Q: The target is the CS domain-containing protein from Biomphalaria, and the binder is a small designed protein of three helices. What are the two sequences, and where do the claims about binding come from?

A: All the structures and binding effects described here are computed by a structure prediction model; none has been measured in a laboratory.

Target sequence: MSDTIEPVYALSEPKNKLGYVKIKVHLKGLEVSSIENAFSKAKAKNADVKITFGDSNFDLTVSPHLEDKKMNGVHYSLVIVKLPYEIDPNKSHFQVKNDWVRVFLKKKDVSISWEYEIRTGQIASTG

Starting binder sequence: DLAARLLRRLRRSKFYVQFMQQFRRHLARLLAEAPGASPGEKRRMARRLFIEKAEFLLANDNQ

The predicted pose of the binder on its target:
């Protein structure tokens, strides 16, 4: 049996990045590389962070490296199999931070607000 | 009381329903791993879990 758990996460519509839905994902012990510039994004230093975006879904997995000393061997999986509206997978992306990841889902139809579905809990991981 | 203040903030936030759905699942898992825990121990476990998760969600930093 894999020791894979669901991370804590929260969805919102950021006012400073219109047309996106933001997902804040708690990943205790995740370390970001200190080297980031205009030509390269910050990467996870101690884990493999993989995300797959579909037209109305996404799948995030986090696998600590064997040498990792901070994540206690905990693997994470966050799968949302059905989003309420479509996204553009090619414009969707993520950012790595210390102890968390920020996922950005680009709304296919930016005129549609997801606020009702977010506030009423209709966007949930399968667990 | 820290937990009470965090709960008040959560109830006013856009995260409340999302949080409660997730918290229930995480708490159920935690308690299933400790079936011999007394009611007092279970309450302390739930309090620690609640504080940790609520602080993360409400931190909603400028990052």
């Amino acid at each position: 049996m894999s020791d894979t758990i669901e991370p804590v996460y929260a969805l919102s519509e950021p006012k400073n990045k219109l047309g996106y839905v933001k997902i804040k994902v708690h990943l205790k012990g995740l370390e970001v590389s200190s080297i980031e510039n205009a030509f390269s994004k910050a990467k996870a230093k101690n884990a493999d962070v993989k995300i797959t975006f579909g037209d109305s879904n996404f799948d995030l997995t986090v696998s600590p490296h064997l040498e990792d000393k901070k994540m206690n061997g905990v693997h994470y999986s966050l799968v949302i199999v059905k989003l309420p509206y479509e996204i553009d997978p090619n414009k969707s992306h993520f950012q790595v931070k210390n102890d968390w990841v920020r996922v950005f889902l680009k709304k296919k139809d930016v005129s549609i607000s997801w606020e009702y579905e977010i506030r009423t809990g209709q966007i949930a991981s399968t667990g | 009381d820290l937990a009470a203040r965090l709960l008040r903030r959560l109830r006013r936030s856009k995260f409340y329903v999302q949080f409660m759905q997730q918290f229930r699942r995480h708490l159920a898992r935690l308690l299933a791993e400790a079936p011999g825990a007394s009611p007092g121990e279970k309450r302390r476990m739930a309090r620690r879990l609640f504080i940790e998760k609520a602080e993360f969600l409400l931190a909603n930093d400028n990052q």

Q: The first variant carries K14R, in the loop before the binder's helix 2, and D61E, near the end of helix 3. What do the old residues touch?

A: K14 packs against the target's S12, while D61 only grazes the target's K24. Together the mutations are predicted to impair binding severely, so neither is kept. The model no longer settles on a placement for either new side chain. Both swaps preserve charge, so simple chemistry offers no clear reason, and the pair can't be separated.

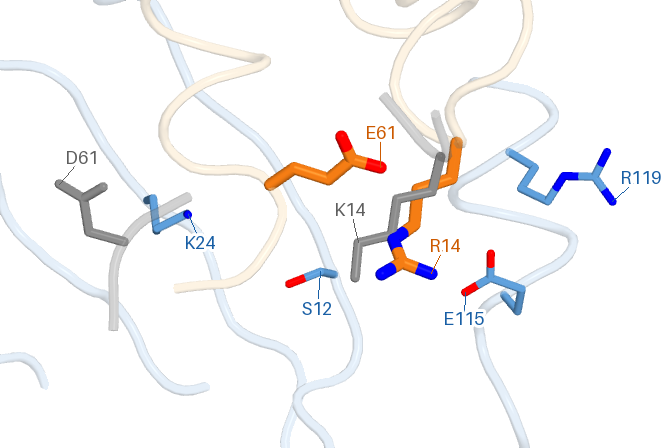
Close-up of K14R and D61E, with the old side chains in gray, the new ones in orange and the target's S12, K24, E115 and R119 in blue. The close-ups each come from a single predicted structure, whose polar contacts are dashed; the discussion ignores those that don't recur across predictions.

Q: Next, H26V in the middle of helix 2 is combined with N60Q in helix 3. What is at stake there?

A: The side chain of H26 hydrogen-bonds to the backbone of the target's E6, whereas N60 has no lasting contact with the target. This variant is predicted to impair binding, and the starting sequence remains the best design so far. Neither new residue is placed with confidence. A likely factor is that valine's side chain can't hydrogen-bond, so the link to E6 can't be replaced, though N60Q changes at the same time.

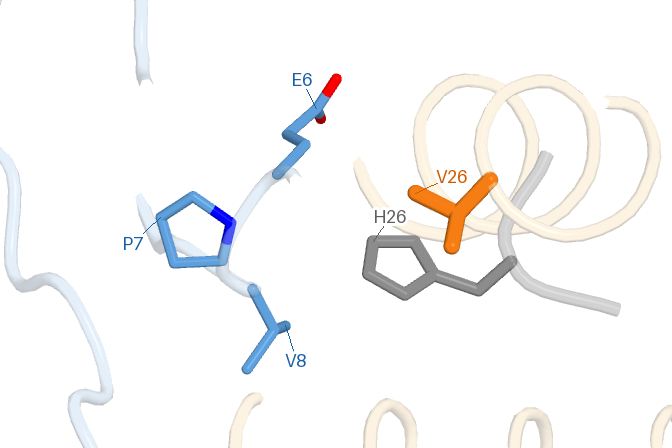
Close-up of H26V, with the target's E6, P7 and V8.

Q: What does Q21M do, alone, in helix 2?

A: Q21 packs against the target's G121 and hydrogen-bonds to its backbone. Binding is predicted to stay about the same, and the mutation is not carried forward. M21 still packs against G121 but loses the hydrogen bond. Elsewhere, the binder's H26 now packs on the target's E6, and its D61 on the target's W100. Perhaps these contacts, with methionine's own packing, make up for the lost bond.

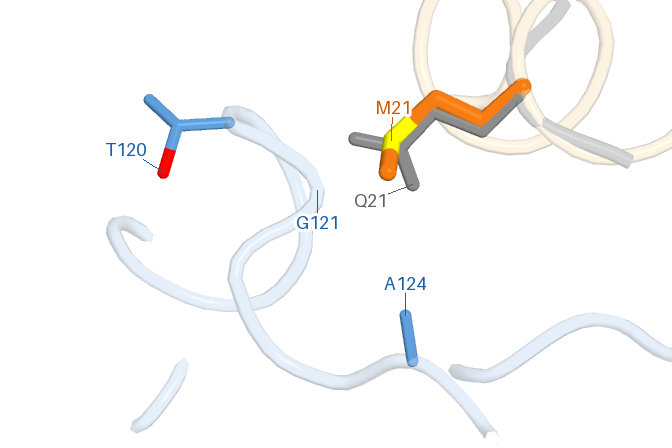
Close-up of Q21M, with the target's T120, G121 and A124.

Q: Then R25F in helix 2 comes with E52Q in helix 3. Both old residues are charged; do they have partners?

A: They do. R25 forms a salt bridge with the target's E6, and E52 forms one with the target's K28. Losing both charges is predicted to impair binding severely, so both old residues stay. The model finds no reliable placement for F25 or Q52. Neither new side chain is charged, so neither salt bridge can form, which probably contributes; how much each mutation matters is unknown.

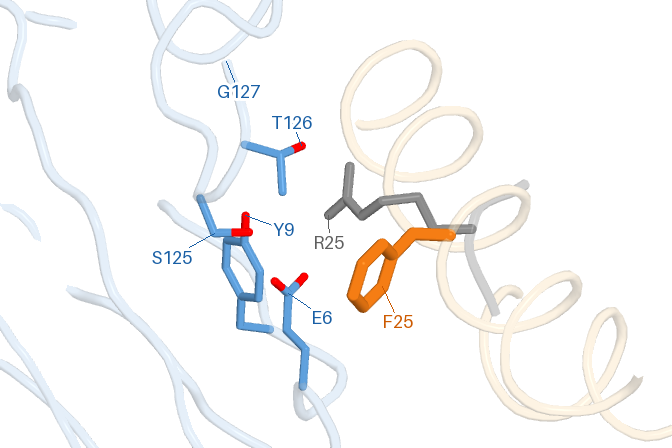
Close-up of R25F, with the target's E6, Y9, S125, T126 and G127.

Q: A59L puts a larger greasy side chain on helix 3. Does A59 do much at the interface?

A: Very little: it just reaches the target's K24. The mutation is predicted to leave binding essentially unchanged, and A59 is retained. L59 makes no lasting contact with the target. The extra bulk apparently finds nothing to pack against, which fits the flat result.

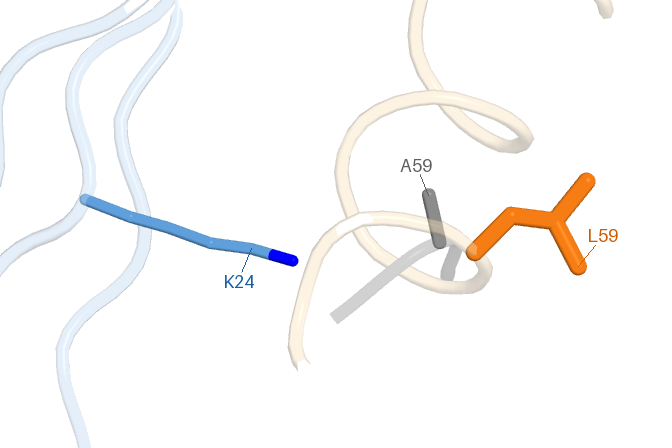
Close-up of A59L, with the target's K24.

Q: Now F23Y in helix 2 is paired with N60Q, seen earlier beside H26V. Do F23 and N60 touch the target?

A: Neither has a lasting contact. This variant is predicted to improve binding, and both mutations carry forward into a new best design so far. Y23 still doesn't touch the target, but Q60 packs on the target's A10 and K24 and hydrogen-bonds to K24. Glutamine is longer than asparagine, which may help it reach. The binder's R25 also gains a hydrogen bond to the target's S125, and H26 gains one to the side chain of E6, while V17 loses T120 and Q18 loses A10. The new contacts favor Q60 as the contributor, but F23Y isn't tested separately.

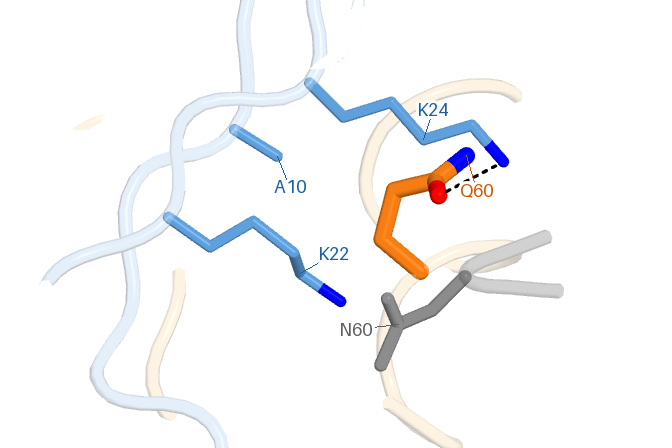
Close-up of N60Q, with the target's A10, K22 and K24.

Q: K53S is tried alone on helix 3. What does the lysine touch?

A: K53 packs on the target's V8. Replacing it with serine is predicted to improve binding by a wide margin, and S53 joins the best design so far. It still packs on V8, and the binder's F56 now also packs on the target's V25. A small, uncharged side chain may suit a spot beside a greasy valine better than a long, charged one, although the contacts alone don't account for so large a gain.

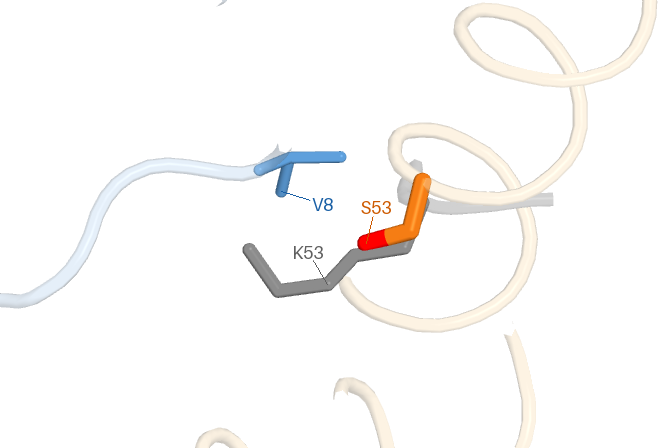
Close-up of K53S, with the target's V8.

Q: What if K14P is added together with Q21M?

A: By this point K14 only skims the target's S12 and R119, and Q21 still packs on G121 and hydrogen-bonds to its backbone. The pair is predicted to impair binding, so both old residues remain. P14 merely brushes R119, and M21 keeps the packing without the hydrogen bond. F56 gains a backbone hydrogen bond to the target's K24 and packing on W100, and L57 packs on V8, but R25 loses S125, F56 loses Y9 and Q60 loses A10. Q21M alone was neutral in the starting design, so proline, which is rigid, is a reasonable suspect, but not a proven one.

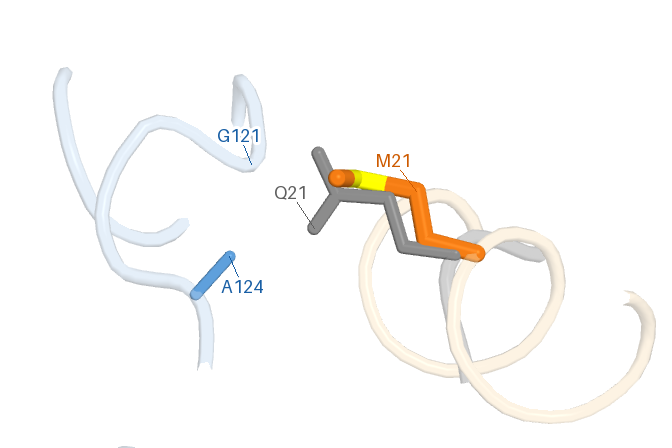
Close-up of Q21M, with the target's G121 and A124.

Q: R25H and F56L arrive together. What would they replace?

A: R25 holds its salt bridge with the target's E6 and a hydrogen bond to S125. F56, on helix 3, packs on the target's V8, Y9, K24, V25 and H26. Changing both is predicted to impair binding drastically, and neither is kept. The model can't place either new side chain with confidence. Leucine lacks phenylalanine's broad aromatic ring and histidine is mostly uncharged at neutral pH, so both swaps plausibly hurt; their shares can't be told apart.

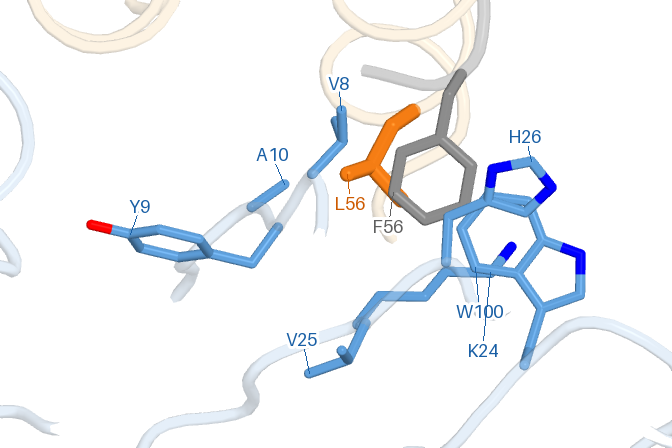
Close-up of F56L, with the target's V8, Y9, A10, K24, V25, H26 and W100.

Q: A32R, in helix 2, is combined with D61E, which first appeared beside K14R. Are these positions in contact with the target?

A: Neither A32 nor D61 has a lasting contact in the best design so far. Even so, the pair is predicted to improve binding, and both mutations are carried forward. R32 and E61 don't settle against the target either, so the contacts don't explain the gain, and the credit can't be divided.

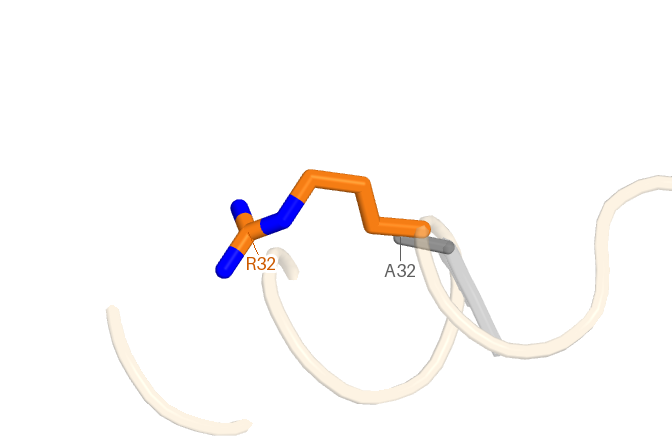
Close-up of A32R, with no target residue near enough to be drawn.

Q: V17W and Q22I both alter helix 2. What do V17 and Q22 contribute?

A: V17 lightly touches the target's R119, T120 and G121. Q22 packs on the target's Y9 and hydrogen-bonds to its backbone. The double mutation is predicted to impair binding severely, and V17 and Q22 are retained. Neither replacement gets a trustworthy placement. Isoleucine can't form Q22's hydrogen bond, which is one likely cost; tryptophan's bulk may be another.

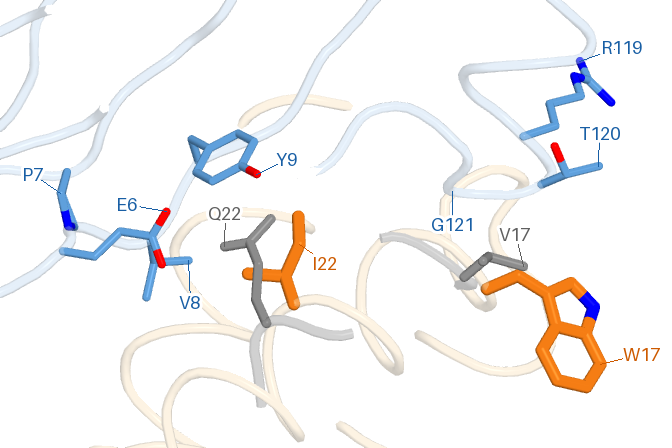
Close-up of Q22I and V17W, with the target's E6, P7, V8, Y9, R119, T120 and G121.

Q: F56Y keeps an aromatic ring, and it comes with Q21L. What happens to the contacts around F56 and Q21?

A: Before the change, F56 packs on the target's V8, Y9, K24, V25 and H26, while Q21 packs on G121 and hydrogen-bonds to its backbone. The variant is predicted to bind far less well, and it is dropped. Y56 keeps V8 and H26 and hydrogen-bonds to the backbone of K24, but its packing on Y9, K24 and V25 goes. L21 keeps only the packing on G121. V17 gains T120, while F15 loses S12 and S53 loses V8. Tyrosine's added polar hydroxyl may suit this greasy contact poorly, though Q21L could share the blame.

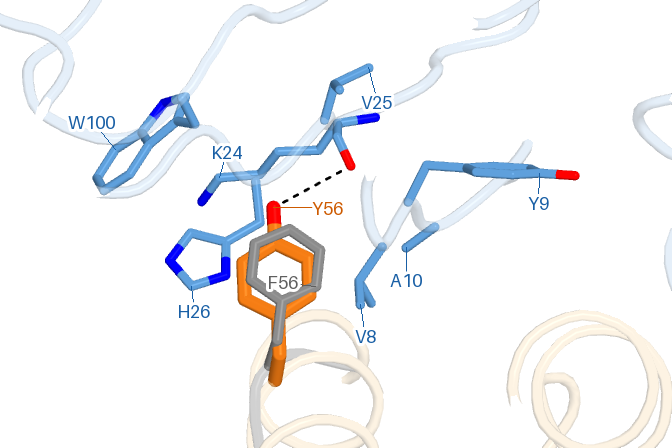
Close-up of F56Y, with the target's V8, Y9, A10, K24, V25, H26 and W100.

Q: K14I and Q21E revisit two positions. How do they fare?

A: K14 skims the target's S12 and R119, and Q21 has its usual packing and hydrogen bond at G121. Predicted binding barely moves, and the old residues stay. I14 packs on R119, while E21 only grazes G121 and A124. A gain at 14 may offset a loss at 21, but the pair doesn't show that directly.

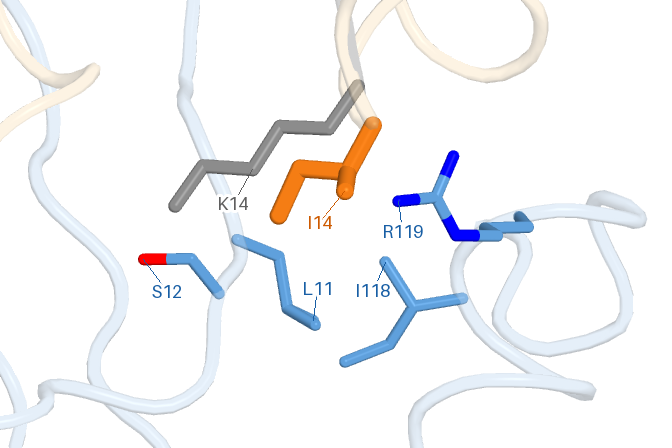
Close-up of K14I, with the target's L11, S12, I118 and R119.

Q: R25K preserves the positive charge, and H26L comes with it. What do the originals hold?

A: R25 has its salt bridge with the target's E6 and its hydrogen bond to S125. H26 hydrogen-bonds to both the backbone and side chain of E6, and packs on E6 and V8. Together the mutations are predicted to impair binding severely, so both originals stay. K25 keeps the salt bridge and hydrogen-bonds to S125, including its backbone. L26 only packs on E6, and elsewhere F15 loses S12 and L57 loses A10. Leucine's side chain can't hydrogen-bond, which makes H26L the likelier culprit, though not an isolated one.

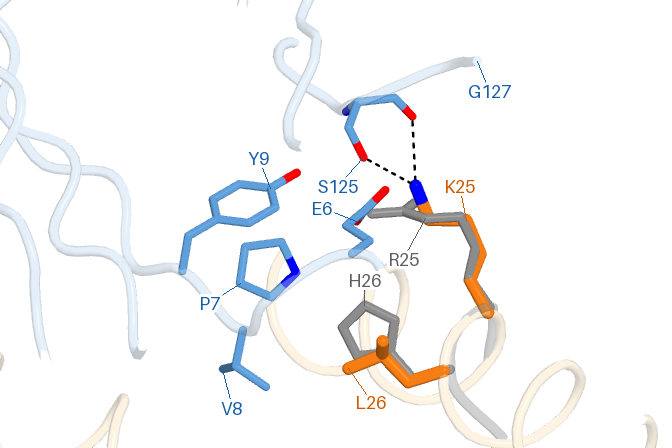
Close-up of R25K and H26L, with the target's E6, P7, V8, Y9, S125 and G127.

Q: V17W returns, now with R29L further along helix 2. What does R29 touch?

A: R29 packs on the target's I5, while V17 lightly touches R119, T120 and G121. Binding is predicted to be much weaker with both mutations, and neither is adopted. W17 packs on T120, but L29 has no lasting contact, F15 loses S12 and S53 loses V8. The added tryptophan contact evidently doesn't compensate, perhaps because its bulk disturbs the fit nearby.

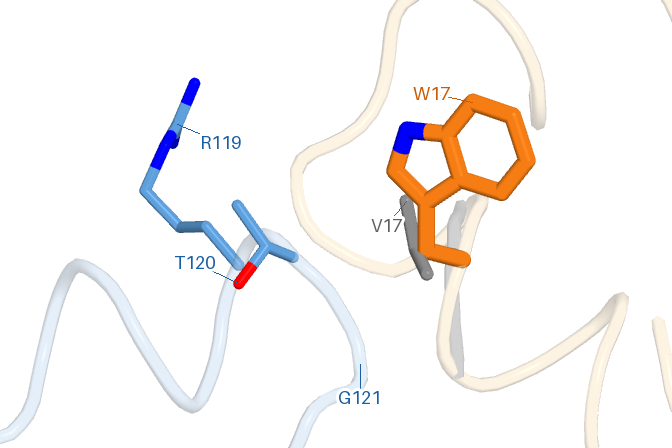
Close-up of V17W, with the target's R119, T120 and G121.

Q: And R29H, alone?

A: R29 still packs on the target's I5 beforehand. This mutation is predicted to impair binding, so R29 stays. H29 also packs on I5, R25 gains a hydrogen bond to Y9 and E52 gains a salt bridge with K28, but F15 loses S12. Histidine is shorter than arginine and mostly uncharged at neutral pH, which may be the cost, since the I5 contact survives.

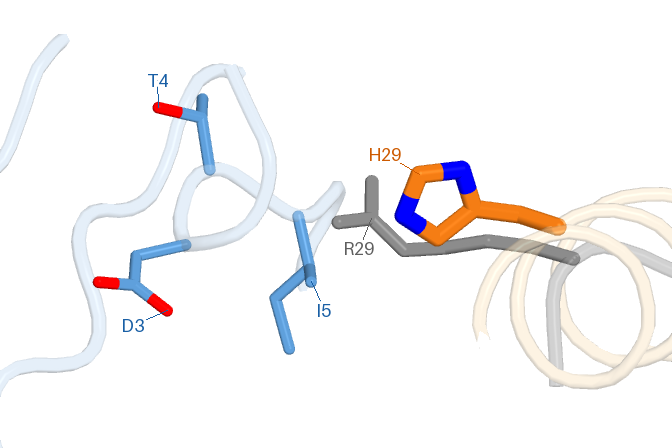
Close-up of R29H, with the target's D3, T4 and I5.

Q: Which design ends up best?

A: It is the starting design with F23Y, A32R, K53S, N60Q and D61E, and it is predicted to bind far better than the start.

Final binder sequence: DLAARLLRRLRRSKFYVQFMQQYRRHLARLLREAPGASPGEKRRMARRLFIESAEFLLAQENQ

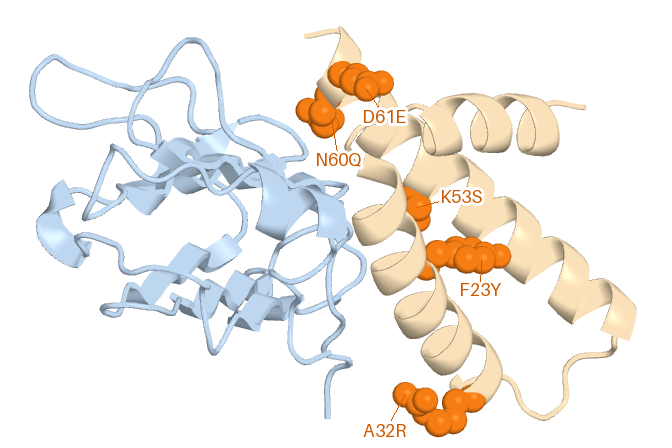
The whole final complex, with the target in pale blue, the binder in pale orange and the side chains that differ from the start as orange spheres.

Q: What, then, does this target want from a binder?

A: The predictions favor helices 2 and 3 as the core of the interface. Position 56 wants phenylalanine, a flat, greasy ring against the target's V8, Y9, K24, V25 and H26; leucine and tyrosine both appear in much weaker variants, though never alone. Position 26 wants a side chain that can hydrogen-bond to E6, as histidine does, and greasy replacements are best avoided. Position 25 favors a positive charge facing E6; lysine keeps those contacts, but its only test is clouded by H26L.

Position 22 favors glutamine, which bonds to the backbone of Y9, and position 29 favors arginine, with histidine the clearest warning because it is tested alone. Tryptophan at 17 is a poor bet, having failed in two different pairings. Position 53 favors a small, uncharged serine beside V8, the best-isolated gain, and position 60 probably favors a glutamine long enough to reach K24. Position 21 is more forgiving: methionine alone changes little. F15, Q18 and L57 also line the final interface, but no mutation tests them. Nor do the contacts explain why A32R with D61E helps, so that pair is better treated as an observation than a rule.